The target is phenylalanine 4-monooxygenase from a Flavobacteriales bacterium.

Target sequence: MVQDMSKYTEEDLEIWNYLFDNQYHNIQGKVCWEYLDCVQQLSSALNPHEIPNFNKLNALLHLKTGWSIHIVPGLIEPDEFFNHLKNRRFCSSTWLRSKDKLHYIQEPDMFHDIFGHIPLFANQDYADFAQKIGEMAHHWKHDEDKIAQIQRLYWFTIEFGVIRRKGELKSYGAGIISSIEEVDKVHNQIGEFREYDTIEILNRPFNIDTVQPTYYVIDSFSDLYESLNQVELIFSNAA

Starting binder sequence: MVEKFEELFKKLKEKVKKKDFKELKELFDEFDEVVKNGIESLKGEGLTEAEIKRINSLKEHFPMYRYIFFRAER

In silico complex, binder last:
């Protein structure tokens, strides 16, 4: 599937410009410095003045970490999604939300996927963690219980993760970074903030409420990767 | 009740298999309504432990499709 840049309208550009400028200013002091540094590294292809061209963005991302964006047109099976992560590809939409949904959207769009997810894939420690998640999901793909546990790991890290920096809580999860409500909630310390615990996460079911009630806090991305070794031991002993 | 959740999940899997993304938003909205109405109906119901476990599993897995794996087309 190919991104057709001629399909984007003037309204799409206005929506991208607004979402990017508004959220980029809103996240200052609220997200981890690694995210902000990665956005700056990608700024020639990821900026408010143009709809991101995935070919240009992939050229930069590949040089940084060997990662790329993979275009998906609709719903993707979990095993296919995680197989792309295993192969250093993040699956993304090419559409933007409509103007009437600027402040609220239920399904991920290109702003969620590119603004929320892509910058941290320029960070090698984070990217290695995401790849390891995909590798584990591929290895255990026939074990429904273990796949559910890997999905919980994905949820509480890549999507809704929080990191401590100099005693302050900063967001790194894409679902937080791309949402005004979520990033402000974390910044204002509204909710339950628990120390990252592998066994707790593996046993905490996904919350179907619209607002995340519990966040897990890490101290470094390298510690996050190392926690997956504990998951591997747990899974191997249960087998 | 479990049957309705299973029916919706089967429809979701069929649409993914056929790459038929039309009406996926409607299917997600229908699932949300069944969860809302099902929770109210389940209060005081004599569900088995296996039925409760299956309902809780579906309530976790179905939303993952919407929030993580769904990439709607314009």
């Amino acid at each position: 599937m190919v991104q057709d840049m001629s399909k984007y309208t003037e309204e799409d550009l206005e929506i991208w410009n607004y979402l990017f400028d508004n959220q980029y200013h809103n996240i200052q002091g609220k997200v981890c410095w690694e995210y902000l540094d990665c956005v700056q590294q990608l700024s020639s292809a990821l900026n408010p003045h143009e709809i991101p061209n995935f070919n240009k963005l992939n050229a930069l991302l590949h040089l940084k970490t060997g990662w790329s964006i993979h275009i998906v047109p609709g719903l993707i099976e979990p095993d296919e999604f995680f197989n792309h992560l295993k192969n250093r590809r993040f699956c993304s939409s090419t559409w933007l939300r409509s103007k009437d949904k600027l402040h609220y959207i239920q399904e991920p769009d290109m702003f969620h996927d590119i603004f929320g997810h892509i910058p941290l894939f320029a960070n090698q420690d984070y990217a290695d963690f995401a790849q390891k998640i995909g590798e584990m999901a591929h290895h255990w793909k026939h074990d429904e219980d273990k796949i559910a546990q890997i999905q919980r790991l994905y949820w509480f890290t890549i999507e809704f993760g929080v990191i401590r920096r100099k005693g302050e809580l900063k967001s790194y999860g894409a679902g937080i970074i791309s949402s005004i409500e979520e990033v402000d909630k974390v910044h204002n310390q509204i909710g339950e903030f628990r120390e990252y615990d592998t066994i707790e996460i593996l046993n905490r079911p996904f919350n179907i409420d619209t607002v995340q009630p519990t966040y897990y806090v890490i101290d470094s991305f390298s510690d996050l990767y190392e926690s997956l070794n504990q998951v591997e031991l747990i899974f191997s002993n249960a087998a | 009740m479990v049957e309705k959740f299973e029916e919706l999940f089967k429809k979701l899997k069929e649409k993914v298999k056929k790459k038929d993304f039309k009406e996926l938003k409607e299917l997600f909205d229908e699932f949300d309504e069944v969860v809302k109405n099902g929770i109210e109906s389940l209060k005081g119901e004599g569900l088995t432990e296996a039925e409760i476990k299956r309902i809780n599993s579906l309530k976790e897995h179905f939303p993952m499709y919407r929030y993580i794996f769904f990439r709607a087309e314009r």

All structures and binding effects here come from computation, not experiment.

## Mutant 1

The template, meaning the best design so far, is initially the starting binder. Its Ile68 rests against the target's Phe81, Tyr154 and Trp155. With leucine in place of Ile68, does predicted binding go down?

Result: Yes, it goes down. No reliable bound structure emerges, but since both residues are hydrophobic, this aromatic patch may prefer isoleucine's shape.

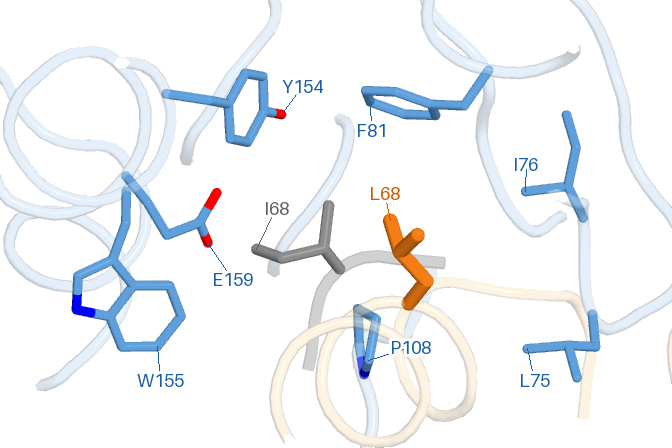
Leucine in place of Ile68, overlaid on the template's pose near target Phe81, Tyr154 and Trp155, with the old side chain gray, the new orange and the target's residues blue. The close-ups each come from a single predicted structure, whose polar contacts are dashed; the text counts only contacts that most of the models share.

## Mutant 2

Phe9, in the binder's first helix, makes no lasting contact with the target. Is leucine in place of Phe9 predicted to weaken or strengthen the association?

Result: It weakens the predicted association, and the binder's placement is uncertain. Interface contacts do not explain this.

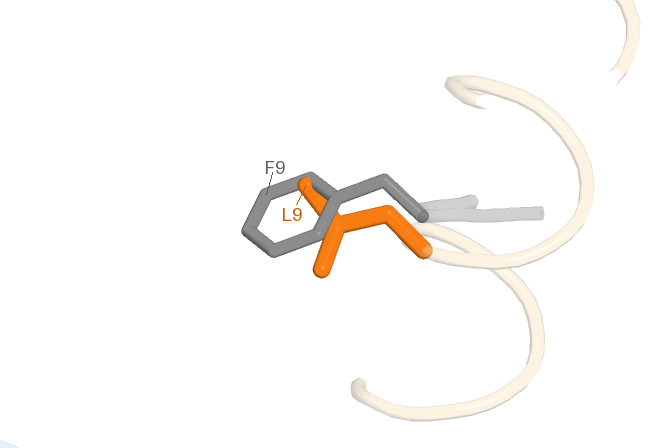
Leucine in place of Phe9, with no target residue near enough to show.

## Mutant 3

Arg71, in the binder's tail, forms a salt bridge with target Asp113, hydrogen-bonds to the Gly74 and Cys91 backbones, and touches Val72, Ser93 and Pro108. Does leucine in place of Arg71 enhance predicted affinity over the template?

Result: No, predicted affinity is diminished. The new contacts are unclear, but leucine cannot pair with Asp113, which probably matters.

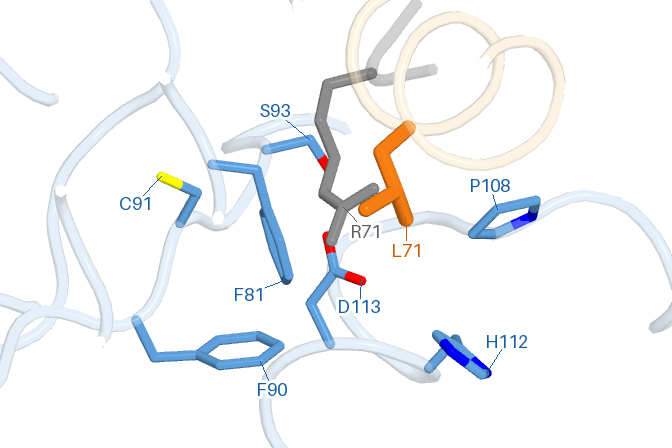
Leucine in place of Arg71, near target Cys91, Pro108 and Asp113.

## Mutant 4

Phe69, in the binder's third helix, nestles among target Ile76, Pro78, Phe81 and Phe82 and shares a backbone hydrogen bond with Ile76. Suppose leucine stands in place of Phe69. Is a poorer binder predicted?

Result: Yes, a poorer one is predicted, with no dependable pose. The smaller leucine may fill this hydrophobic pocket less well.

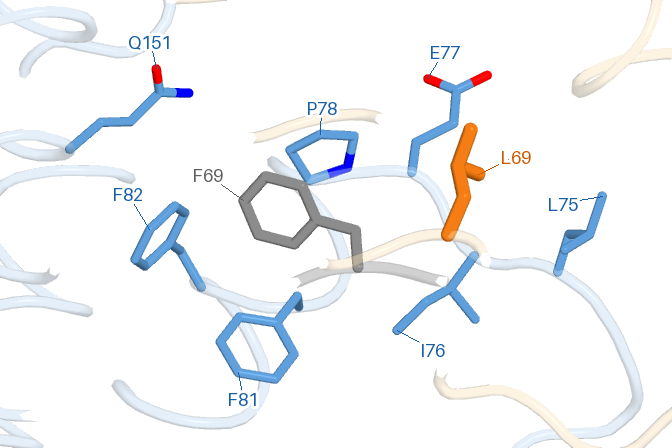
Leucine in place of Phe69, near target Ile76, Pro78, Phe81 and Phe82.

## Mutant 5

The binder's Glu60, also in the third helix, forms a salt bridge with target Arg152 and touches Pro205 and Phe206. Would lysine in place of Glu60 be expected to make a poorer binder?

Result: Yes, a poorer one is expected. Its contacts are unresolved, but a positive charge beside Arg152 is plausibly repelled.

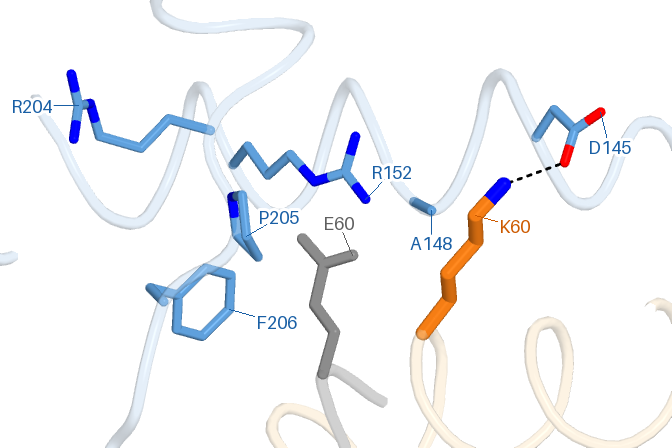
Lysine in place of Glu60, near target Arg152, Pro205 and Phe206.

## Mutant 6

Glu73, in the binder's tail, only grazes target Met1, Pro73 and Trp95. With methionine in place of Glu73, does computed binding fall?

Result: Yes, it falls, and no trustworthy complex emerges. Glutamate's faint contacts offer no clear explanation.

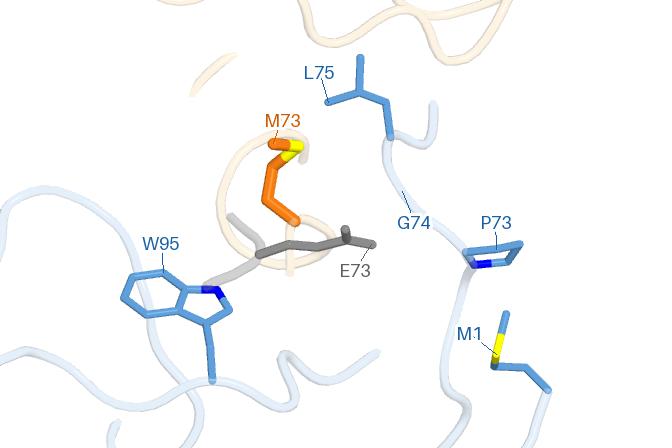
Methionine in place of Glu73, near target Met1, Pro73 and Trp95.

## Mutant 7

Phe21, in the binder's second helix, lies against target Gly74 and Leu75. Does asparagine in place of Phe21 weaken or strengthen the modelled association?

Result: It does neither appreciably, so the template stays. Asparagine only brushes target Pro73, Gly74 and Leu75. Binder Asp32 and Tyr67 gain contacts with target Gln106, while binder Lys13 and Tyr65 lose polar links to target Glu77. These shifts may offset one another.

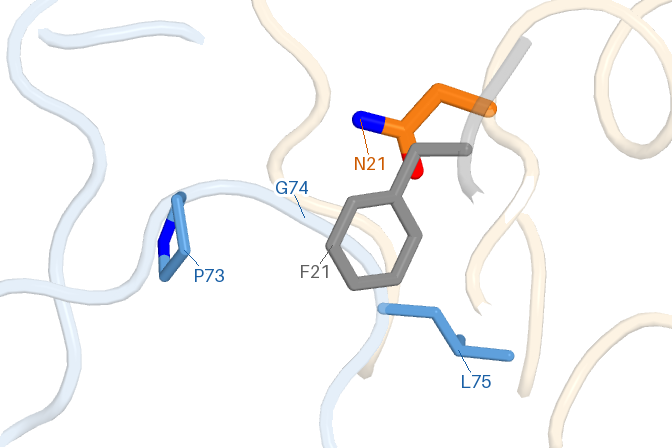
Asparagine in place of Phe21, near target Pro73, Gly74 and Leu75.

## Mutant 8

Binder Phe69 occupies the pocket around target Phe81, and binder Glu73 skims target Trp95. Does a mutant with tyrosine in place of Phe69 and phenylalanine in place of Glu73 show enhanced predicted affinity?

Result: No, predicted affinity is diminished, and the bound arrangement is uncertain. A hydroxyl may suit the nonpolar pocket poorly, but this pair cannot show which change is responsible.

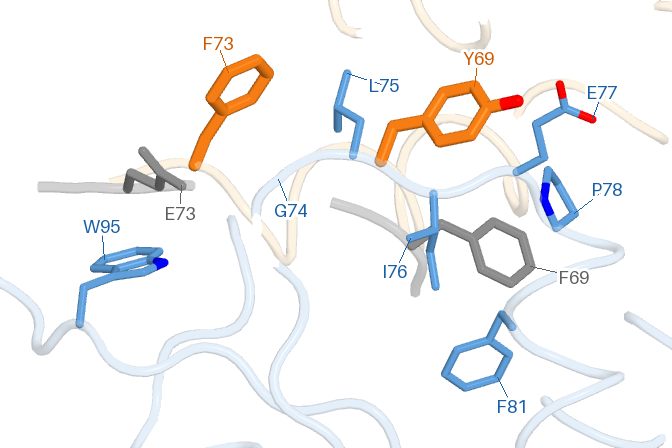
Tyrosine in place of Phe69 and phenylalanine in place of Glu73, near target Ile76, Phe81 and Trp95.

## Mutant 9

The binder's Glu73 sits at the fringe of the interface, by target Met1, Pro73 and Trp95. With only phenylalanine in place of Glu73, does the mutant retain less predicted affinity than the template?

Result: Yes, it retains less, with no settled pose. Both hydrophobic replacements fare worse, so this position may favor polarity, though the contacts do not say why. The previous loss therefore cannot be pinned on tyrosine.

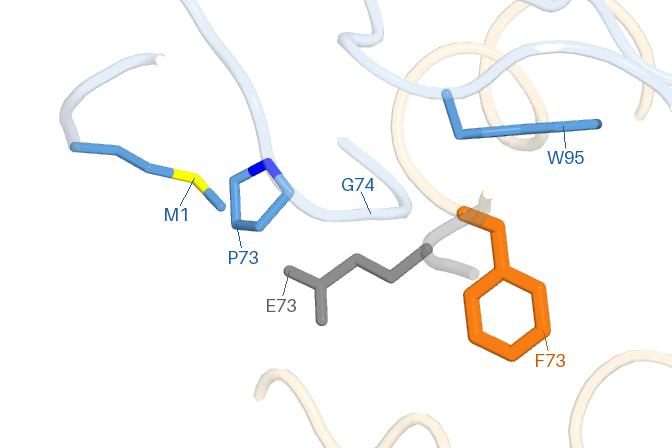
Phenylalanine in place of Glu73, overlaid on the template's pose near target Met1, Pro73 and Trp95.

## Mutant 10

Val16, in the binder's first helix, touches target Leu75 and Glu77, while binder Phe21 touches target Gly74 and Leu75. Suppose there is phenylalanine in place of Val16 and leucine in place of Phe21. Is a poorer binder predicted?

Result: No, a better one is predicted, and it becomes the template. Phe16 keeps valine's partners and adds target Ile76, while Leu21 holds on to Leu75. Elsewhere, binder Lys19, Asn56 and Glu60 settle against target Leu75, Pro205 and Arg152, respectively. Binder Lys13 and Tyr65 lose their links to target Glu77, and Tyr65 also leaves Leu75. Better hydrophobic coverage of this target loop may explain the gain, though neither change can be credited alone.

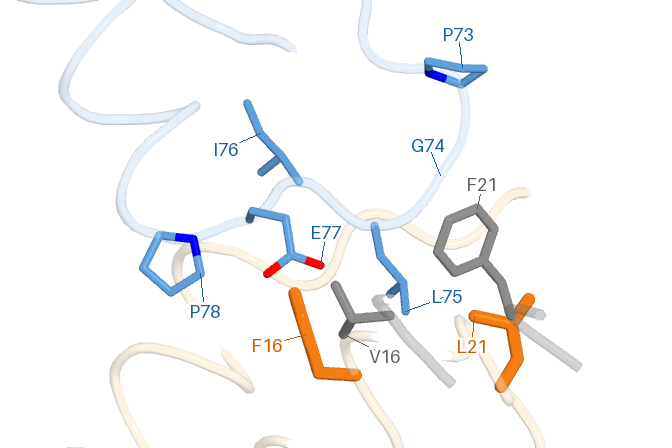
Phenylalanine in place of Val16 and leucine in place of Phe21, near target Leu75, Ile76 and Glu77.

## Mutant 11

In the new template, Arg71 touches target Ser93 and Pro108 and still pairs with Asp113. With glutamate in place of Arg71, does predicted binding drop?

Result: Yes, it drops steeply. The binder cannot be placed reliably, but the reversed charge probably turns attraction to Asp113 into repulsion.

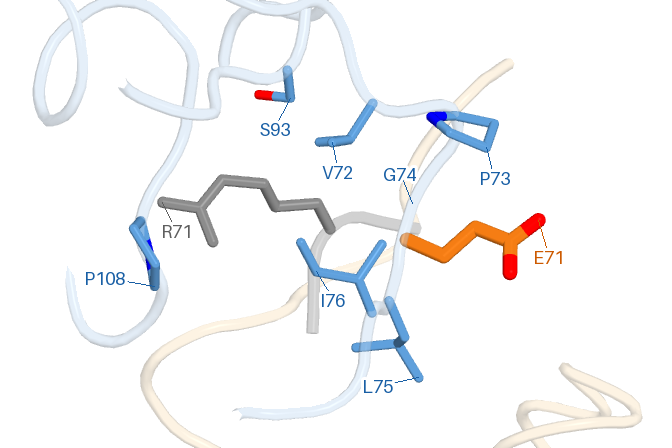
Glutamate in place of Arg71, near target Val72, Ser93 and Pro108.

## Mutant 12

The long side chain of binder Arg71 reaches target Ser93, Pro108 and Asp113. Does serine in place of Arg71 weaken or strengthen the predicted association?

Result: It weakens it greatly, leaving the pose in doubt. With hydrophobic, acidic and small polar replacements all losing, the site seems to need arginine's reach and positive charge.

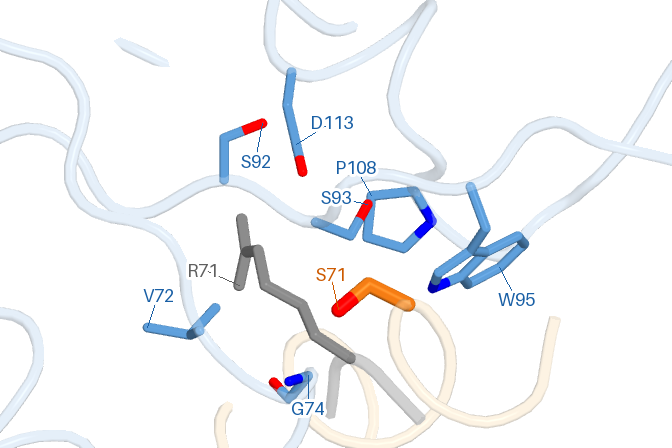
Serine in place of Arg71, near target Ser93, Pro108 and Asp113.

## Mutant 13

Asn56, in the binder's third helix, leans on target Pro205. Does arginine in place of Asn56 enhance computed affinity over the template?

Result: No, computed affinity is diminished, and no new contacts can be assigned. Extra bulk or positive charge may be unwelcome here, though the old contact does not settle the cause.

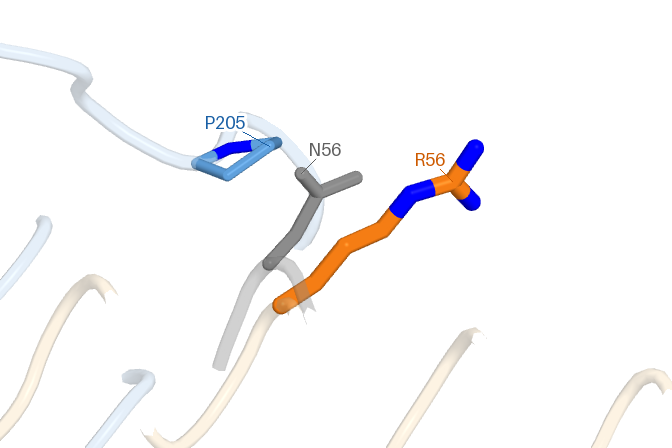
Arginine in place of Asn56, near target Pro205.

## Mutant 14

Binder Glu60 lies against target Arg152, Pro205 and Phe206, with a salt bridge to Arg152 and a hydrogen bond to the Phe206 backbone. With threonine in place of Glu60, does the mutant retain less predicted affinity?

Result: No, it is predicted to hold far more, and it becomes the template. Thr60 touches target Ala148, Arg152 and Phe206 and hydrogen-bonds to Arg152. Binder Arg54 gains a salt bridge and Ser57 a hydrogen bond, both to target Asp145, and the backbone of binder Asn56 bonds to target Arg152. Binder Leu24 loses its contact with target Leu75, and binder Ala72 its hydrogen bond to target Trp95.

A short, neutral side chain probably lets the helix sit closer, outweighing the lost salt bridge. Lysine, long and positive, would offer no such benefit.

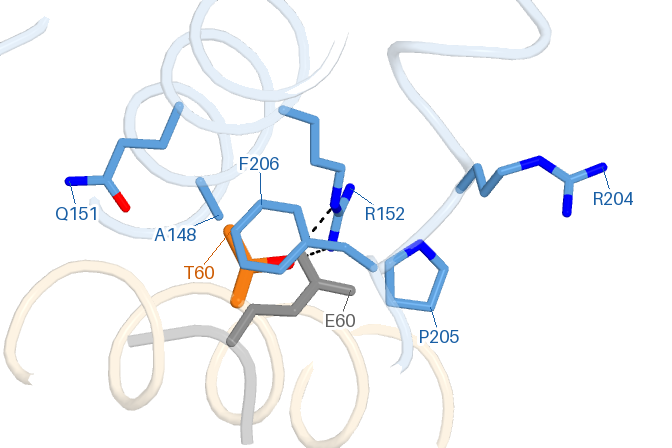
Threonine in place of Glu60, near target Ala148, Arg152 and Phe206.

## Mutant 15

Pro63, in the binder's third helix, contacts target Phe206 and Ile208. Suppose tyrosine stands in place of Pro63. Is a poorer binder expected?

Result: No, a better one is expected, and it becomes the template. Tyr63 keeps both contacts and also touches and hydrogen-bonds to target Asn207. The ring probably covers this loop more fully, and removing proline may steady the helix.

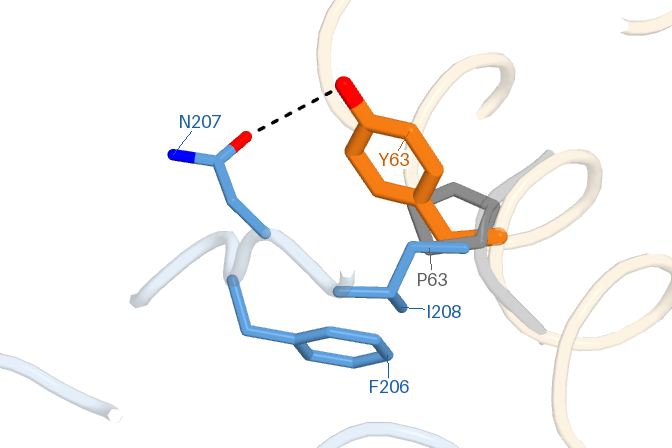
Tyrosine in place of Pro63, near target Phe206, Asn207 and Ile208.

## Mutant 16

Met64, in the binder's third helix, touches target Gln151 and Phe206, and Phe70, in its tail, touches target Leu75 and Glu107. With phenylalanine in place of Met64 and leucine in place of Phe70, does predicted binding go down?

Result: No, it stays about level, and the template is unchanged. Phe64 meets target Pro78, Phe81, Phe82, Gln151 and Tyr154, whereas Leu70 hardly reaches the target. Binder Arg66 gains a salt bridge to target Asp209. Binder Tyr67 trades its contact with target Gln106 for a hydrogen bond to Tyr154, and binder Ile68 loses target Tyr154 and Glu159. Gains and losses may cancel, but neither change is tested alone.

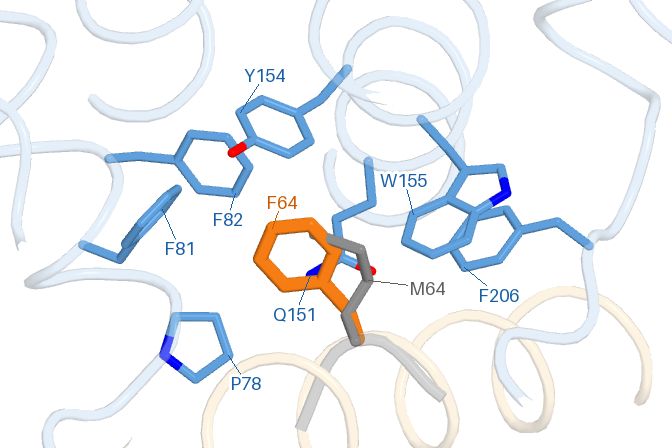
Phenylalanine in place of Met64, near target Pro78, Phe81, Phe82, Gln151 and Tyr154.

## The final design

The best design is mutant 15, predicted to bind far better than the start. It carries phenylalanine in place of Val16, leucine in place of Phe21, threonine in place of Glu60 and tyrosine in place of Pro63.

Final sequence: MVEKFEELFKKLKEKFKKKDLKELKELFDEFDEVVKNGIESLKGEGLTEAEIKRINSLKTHFYMYRYIFFRAER

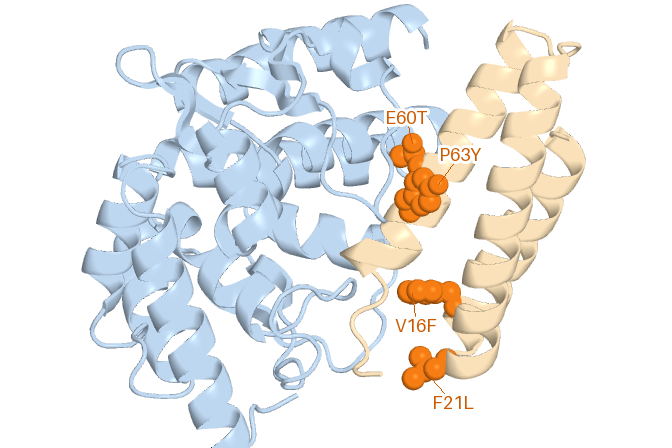
The final complex, with the target pale blue, the binder pale orange and side chains that differ from the start as orange spheres.

## What this target wants

The predictions favor a binder anchored by Ile68 and Phe69 in the hydrophobic patch around target Phe81, and by Arg71 paired with target Asp113. They also favor a short, polar threonine at binder position 60 beside target Arg152, and tyrosine at 63 along target Phe206 to Ile208. Binder Phe16 and Leu21, as a pair, suit the loop around target Leu75.

The predictions argue against replacing binder Arg71, using leucine at 68 or 69, or adding long, positive side chains at 56 or 60. They also disfavor leucine at 9 and hydrophobic residues at 73, so little contact with the target does not mean a position is free to change.